Researcher: The target is a DUF2059 domain-containing protein from Flavobacterium, possibly just one domain of it: MPVLPVKAQDDSFKKDVNELIKLMGVVEQTEHTREDKILSVSPENEAEFTKKLDSLLVVYNKKVEEHFLEKYTHEEVKDIIKFYNSPLGKKFSAENKSYITAYDEAKSLFYEKMGDLQYYVRVGKYKIEE

The starting design is a 74-residue minibinder: SRIAEIVEELIAEFKAIADAGLPPEQSRNRQEGVKYKYLAALFANDVSPEEKLRVRRRFKDTVWAAKEEADARA

Computed backbone of the complex, before any changes:
């Protein structure tokens, strides 16, 4: 009977952790952050900034993987994946992936109202019309 | 119907806000809101990497032109 190497079992756990991370919508969230940060630099610096940002995101993704490997057992990760594969879990996963988009829309509204609030506080002190 | 059409509408919205003579708080926050509408549109429309590059350059050129004009007035 072949004995699986410790590395092969660890790789199986890593594989399941990465599947869980995908189901949670983290890939979509990371892509949103990437595009947001790329917008923050001048066109002339964009190409070099993007290369360095992608190197940083490799480190970020590694730390996220390490968090789950440290915080959870392999059995717990499998149980969470089983939830995500249920009908309700699939709905929740899809919402998490699209929540990044809905959250951006909520931020847009928040920034509009925050601007109104900051202005009225500065000029009208302690009065905000409904 | 395409991401490029949406981005042109957002560019128009951005420019209208930048040119409206709004108080600084309202102008800055509404511009940030348009940026987040742009990001939301990118991820709602399954945009190819090639198209993403094109629309980003189009949107960023507008944002940086407005920043340069604001800096010139300072």
């Amino acid at each position: 009977m072949p004995v699986l190497p410790v590395k092969a079992q660890d790789d199986s756990f890593k594989k399941d952790v990465n599947e869980l991370i995908k189901l949670m919508g983290v890939v979509e969230q990371t892509e949103h952050t990437r595009e947001d940060k790329i917008l923050s630099v001048s066109p002339e610096n964009e190409a070099e900034f993007t290369k360095k940002l992608d190197s940083l995101l490799v480190v970020y993704n590694k730390k996220v993987e390490e968090h789950f490997l440290e915080k959870y057992t392999h059995e717990e990760v499998k149980d969470i994946i089983k939830f995500y594969n249920s009908p309700l879990g699939k709905k929740f996963s899809a919402e998490n992936k699209s929540y990044i988009t809905a959250y951006d829309e909520a931020k847009s509204l928040f920034y509009e109202k925050m601007g109104d609030l900051q202005y009225y506080v500065r000029v009208g002190k302690y009065k905000i019309e409904e | 119907s395409r991401i490029a059409e949406i981005v042109e509408e957002l560019i128009a919205e951005f420019k209208a806000i930048a040119d409206a003579g709004l108080p600084p708080e309202q102008s800055r926050n509404r511009q940030e809101g348009v940026k987040y509408k742009y990001l939301a549109a990118l991820f709602a429309n399954d945009v190819s990497p090639e198209e993403k590059l094109r629309v980003r350059r189009r949107f960023k050129d507008t944002v940086w032109a407005a920043k340069e004009e604001a800096d010139a007035r300072a």

Where does it sit?

Modeller: Its second and third helices lie against two mostly helical stretches of the target, Glu28 to Glu46 and Ile100 to Arg122, which mix acidic and hydrophobic side chains. All structures here are predicted, and the binding outcomes are computed from them, not measured.

Researcher: Take the binder replacements Y36R and L39H. Tyr36 rests on target Asp104 and Lys107, and Leu39 on target His32, Glu35 and Asp36. Does this mutant improve affinity?

Modeller: No, predicted affinity drops. Arg36 hydrogen-bonds to target Ser108 and His39 to target Asp36, but Tyr36's packing is gone. Polar bonds may be poor compensation for a ring and a hydrophobic side chain.

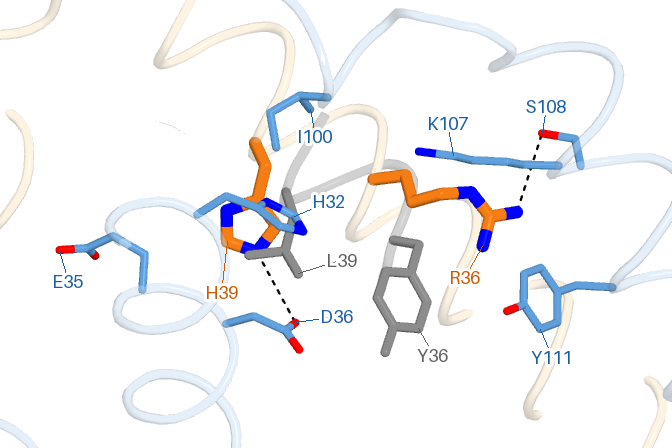
L39H and Y36R, with old side chains gray, new ones orange, and target residues including Asp36 and Ser108 blue. In every panel, a dashed line is a polar contact in that particular model; some don't hold up in repeat predictions, and the text doesn't count them.

Researcher: Binder Glu25 touches target Gln118 and Tyr119 and pairs with Arg122. Binder Arg56 pairs with target Glu35 and Glu46. Verdict on E25S with R56M?

Modeller: Predicted to be detrimental. The mutant has no reliable placement, so its contacts cannot be read. Removing salt bridges at both ends of the interface is a plausible cause.

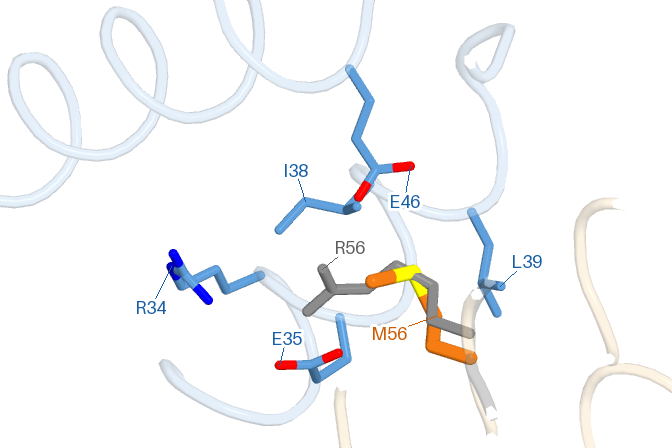
R56M with target Arg34, Glu35, Ile38 and Glu46.

Researcher: Binder Tyr38 leans on the target's Leu39, while the binder's own Leu39 meets target His32, Glu35 and Asp36. With Y38L and L39F, is binding tighter or looser?

Modeller: Looser, in the prediction. Leu38 makes no lasting contact. Phe39 touches more of the target, but binder Leu42, Phe43 and Lys52 stop packing against target Glu35, so the ring may crowd its neighbors.

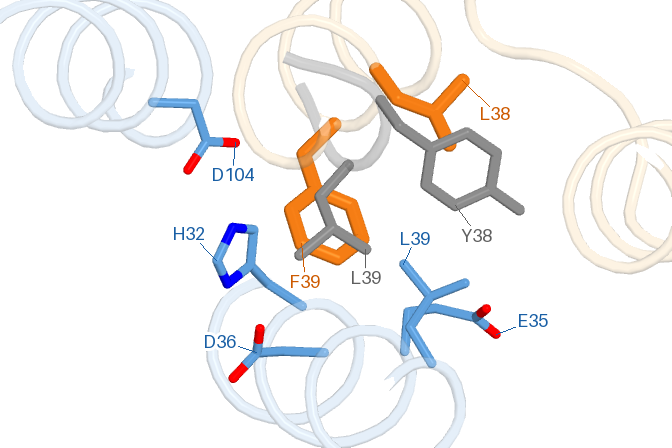
L39F and Y38L with target His32, Glu35, Asp36 and Leu39.

Researcher: Binder Pro24 grazes target Arg122, and binder Lys35 pairs with target Asp36 and touches target Leu39. Classify the effect of P24V with K35Y.

Modeller: Predicted binding is about unchanged. Val24 has no stable contact, and Tyr35 keeps only target Leu39. A new salt bridge from binder Lys52 to target Glu31 may offset the lost one. The starting design stays.

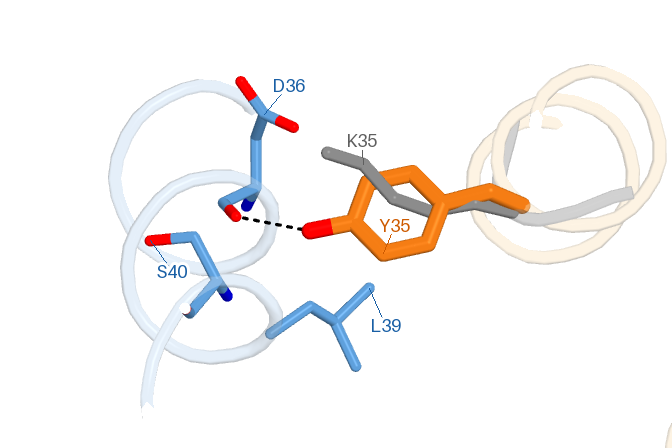
K35Y with target Asp36, Leu39 and Ser40.

Researcher: Binder Lys52 touches target Glu35. Binder Trp64 covers target Val41, Ser42 and Pro43, hydrogen-bonding to Val41's backbone. Do K52R and W64L improve affinity?

Modeller: No, computed affinity falls, and the binder's position becomes uncertain. Lysine to arginine keeps the charge, so I suspect the loss of tryptophan's broad ring, though the pair cannot be separated.

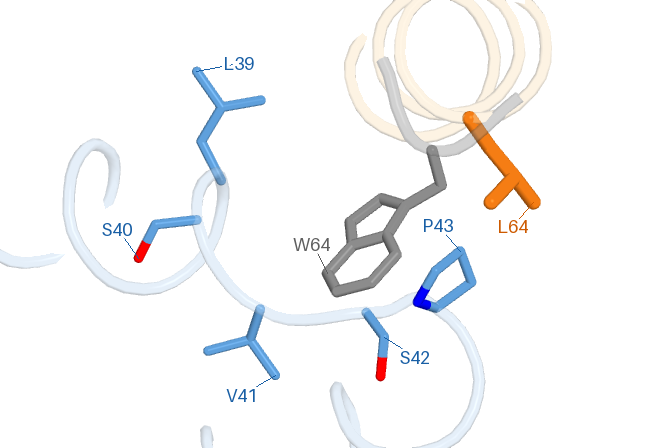
W64L with target Val41, Ser42 and Pro43.

Researcher: Binder Gln26 hydrogen-bonds to target Asp116 and touches Tyr119, and binder Tyr36 rests on target Asp104 and Lys107. Verdict on Q26E with Y36W?

Modeller: Beneficial, by prediction. Glu26 forms a salt bridge with target Arg122, and Trp36 spreads across target Tyr103, Asp104, Lys107, Ser108 and Tyr111. Complementary charge and a larger aromatic surface could both contribute. Both carry forward in what is now the best design so far.

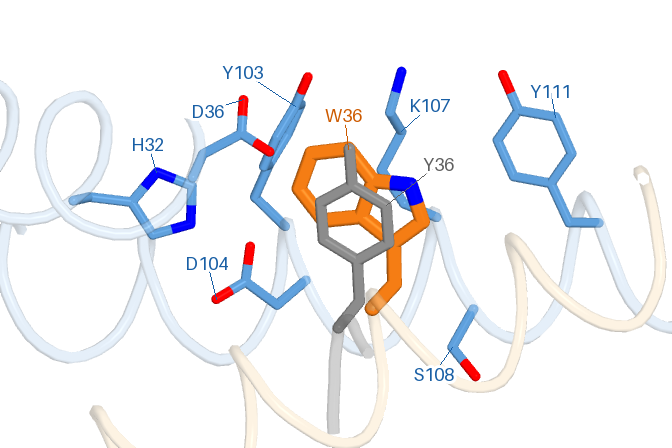
Y36W with target Tyr103, Asp104, Lys107, Ser108 and Tyr111.

Researcher: In that design, binder Pro23 touches target Arg122, and binder Leu39 meets target Glu35, Asp36 and Leu39. Tighter or looser with P23G and L39I?

Modeller: Looser, as modelled. Gly23 loses the contact. Ile39 keeps the same partners, but binder Trp36 leaves target Tyr103 and binder Phe43 leaves target Ile100. A floppier loop or isoleucine's different branching may unsettle the fit.

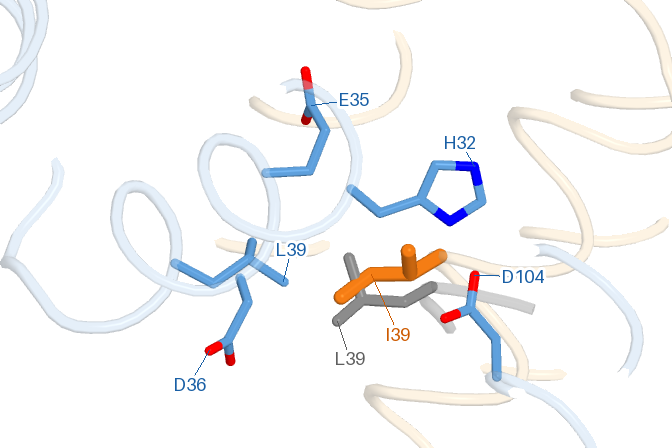
L39I with target Glu35, Asp36 and Leu39.

Researcher: Binder Glu26 pairs with target Arg122 and touches Gln118 and Tyr119. Binder Asn29 touches target Tyr111 and Met114 and hydrogen-bonds to Gln118. Classify E26G with N29D.

Modeller: Predicted binding is greatly decreased. Gly26 only brushes the target, although binder Glu25 picks up the Arg122 bridge. Asp29 keeps the hydrogen bond but loses target Tyr111. Glycine may weaken the helix, and a charge beside target Met114 is probably costly.

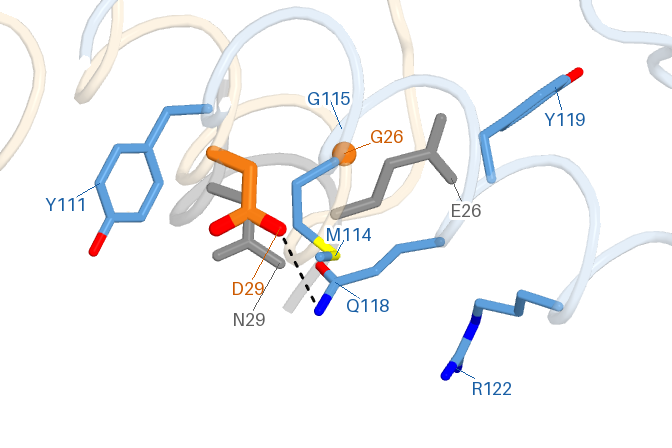
N29D and E26G with target Tyr111, Met114, Gln118 and Arg122.

Researcher: Consider E26Q with L39Q, where Glu26 pairs with target Arg122 and Leu39 lies against target Glu35, Asp36 and Leu39. Does affinity improve?

Modeller: No, predicted affinity drops sharply. Gln26 trades the salt bridge for a hydrogen bond to target Asp116. Gln39 reaches target Asp104 but loses target Leu39. Making this packed position polar may account for much of the drop.

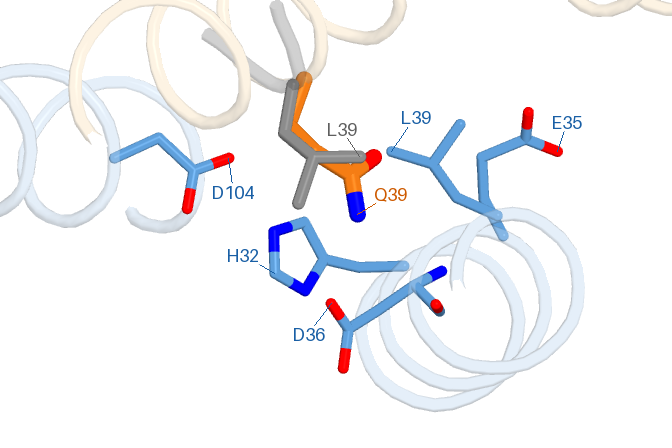
L39Q with target Glu35, Asp36, Leu39 and Asp104.

Researcher: Binder Lys35 pairs with target Asp36. Binder Lys60 pairs with target Glu46 and hydrogen-bonds to the backbone of target Ile38 and Val41. Verdict on K35E with K60M?

Modeller: Strongly detrimental in the prediction, with no trustworthy docking. Glu35 on the binder would presumably repel target Asp36, and methionine can supply neither Lys60's charge nor its hydrogen bonds.

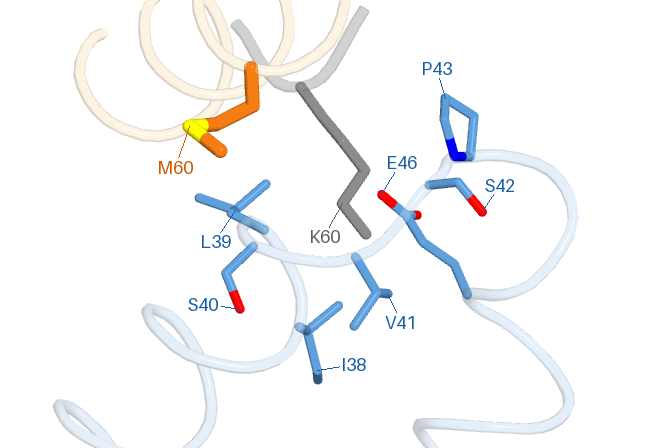
K60M with target Ile38, Val41 and Glu46.

Researcher: Binder Phe43 sits against target Glu31, His32, Glu35 and Ile100, while binder Arg57 skims target Pro43. Are we tighter or looser with F43N and R57I?

Modeller: Looser, computationally. Ile57 finds no regular partner. Asn43 touches target Ile100 and Thr101 and hydrogen-bonds to Asp104, but gives up the other three contacts. It seems too small to span both target stretches as the ring does.

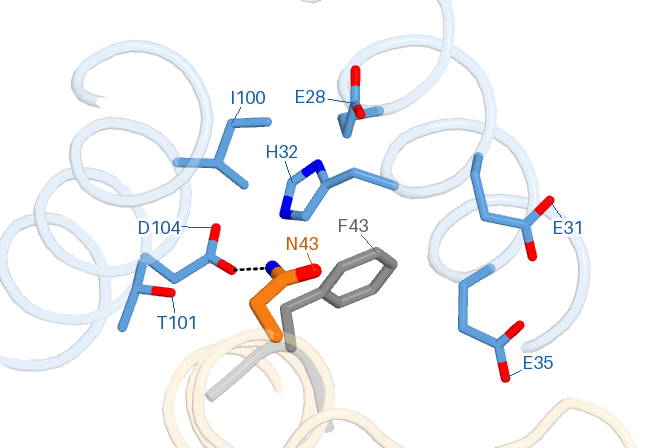
F43N with target Glu31, His32, Glu35, Ile100 and Asp104.

Researcher: Binder Glu32 touches target Tyr111, and binder Leu39 again has target Glu35, Asp36 and Leu39. Classify E32W with L39R.

Modeller: Binding is predicted to decrease greatly. Trp32 still touches only target Tyr111. Arg39 gains a salt bridge with target Asp36 but loses its other two partners. Even amid acidic residues, this spot appears to need leucine's packing more than a charge.

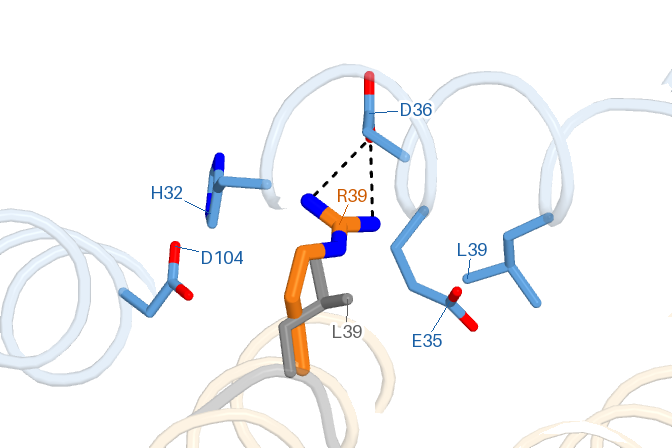
L39R with target Glu35, Asp36 and Leu39.

Researcher: Binder Lys35 holds target Asp36 and Leu39, and binder Ala44 just reaches target Thr101. Does K35Y with A44E improve affinity?

Modeller: No, modelled affinity falls a long way. Glu44 lies against target Thr101, and Tyr35 has no persistent contact. K35Y was tolerated in an earlier mutant, which casts suspicion on Glu44, but the surrounding design differs too. The contacts don't explain so large a drop.

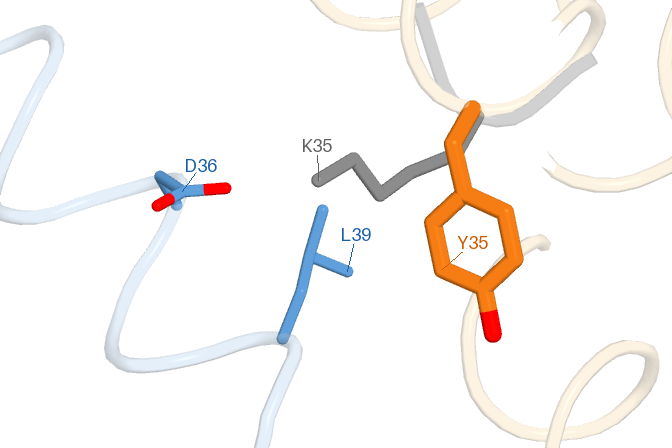
K35Y with target Asp36 and Leu39.

Researcher: Verdict on F43Y with A44E? Phe43 spans target Glu31, His32, Glu35 and Ile100, and Ala44 grazes target Thr101.

Modeller: Detrimental, the prediction says. Tyr43 hydrogen-bonds to the backbone of target Lys97 and keeps Ile100, but leaves the other three. Glu44 sits near target Glu105. The hydroxyl may draw the ring out of place, and the like charges probably repel.

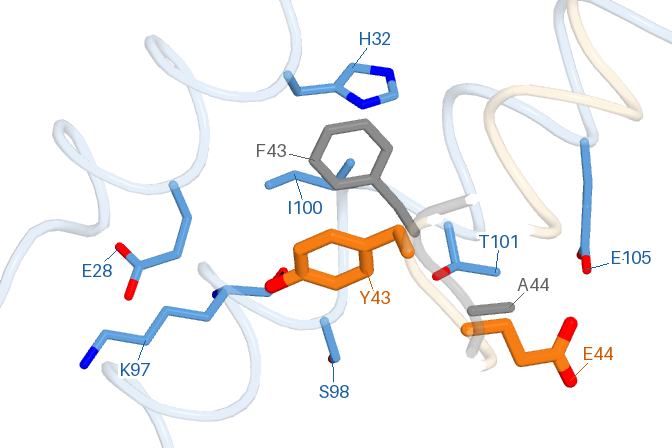
F43Y and A44E with target His32, Lys97, Ile100 and Glu105.

Researcher: Binder Glu26 pairs with target Arg122, and the backbone of binder Gly33 hydrogen-bonds to target Ser108. Against the best design so far, is E26Q with G33A tighter or looser?

Modeller: Neither; predicted affinity is about equal. Gln26 switches to target Asp116, while Ala33 keeps the backbone bond and adds packing on target Ser108 and Tyr111. The effects may cancel, or both may be small. Neither replacement is kept from this mutant.

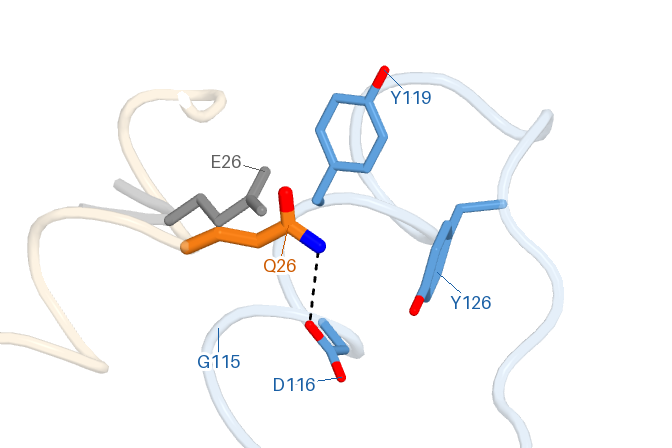
E26Q, with the old binder laid onto the new pose, beside target Gly115, Asp116 and Tyr119.

Researcher: Binder Asn29 touches target Tyr111 and Met114 and hydrogen-bonds to Gln118, and binder Gly33 has its backbone bond to target Ser108. Classify N29F with G33A.

Modeller: Predicted binding is increased, and both are kept. Phe29 gives up the hydrogen bond but packs against target Tyr111, Met114 and Gln118. Ala33 nestles against target Ser108, Tyr111 and Glu112. The ring likely suits this hydrophobic patch, and alanine may fill a gap and steady the helix, though neither is tested alone.

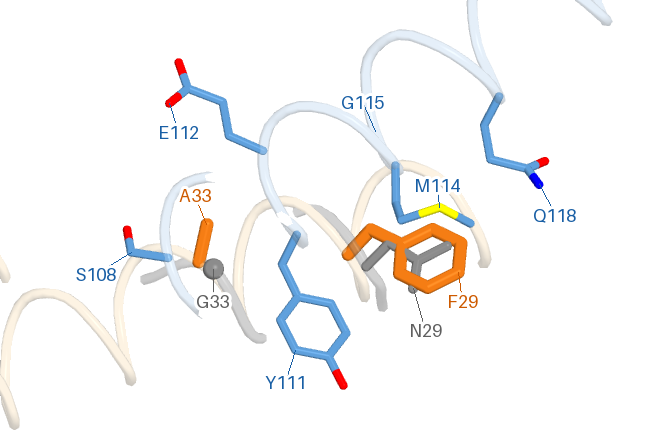
N29F and G33A with target Ser108, Tyr111, Glu112, Met114 and Gln118.

Researcher: Which design comes out best overall?

Modeller: That one, carrying Q26E, N29F, G33A and Y36W. It is predicted to bind far better than the starting design, with a confidently modelled interface: SRIAEIVEELIAEFKAIADAGLPPEESRFRQEAVKWKYLAALFANDVSPEEKLRVRRRFKDTVWAAKEEADARA

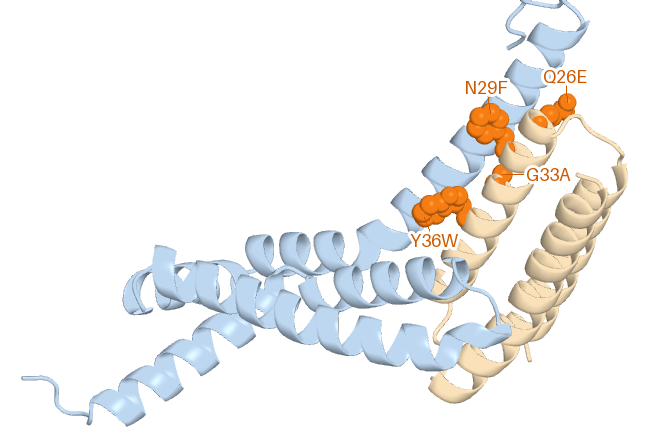
The final complex, with the target pale blue, the binder pale orange, and side chains that differ from the start as orange spheres.

Researcher: What does this target want from a binder?

Modeller: The predictions favor close packing along the target helix from Tyr103 to Gln118, with large aromatic rings at binder positions 29 and 36 and a small alanine at 33. They favor keeping binder Leu39, since every mutant that changes it fares worse, along with Phe43 to span the two target stretches and Trp64 to cover target Val41 to Pro43.

Around that packing, they favor matched charges: binder Lys35, Arg56 and Lys60 facing target Asp36, Glu35 and Glu46, and binder Glu26 facing target Arg122, although positions 26 and 35 each tolerate a change in one mutant. They disfavor acids at binder positions 29, 35 and 44, glycine at 23 or 26, and trading hydrophobic packing for a polar bond. Because the replacements come in pairs, each preference for a single position remains an inference.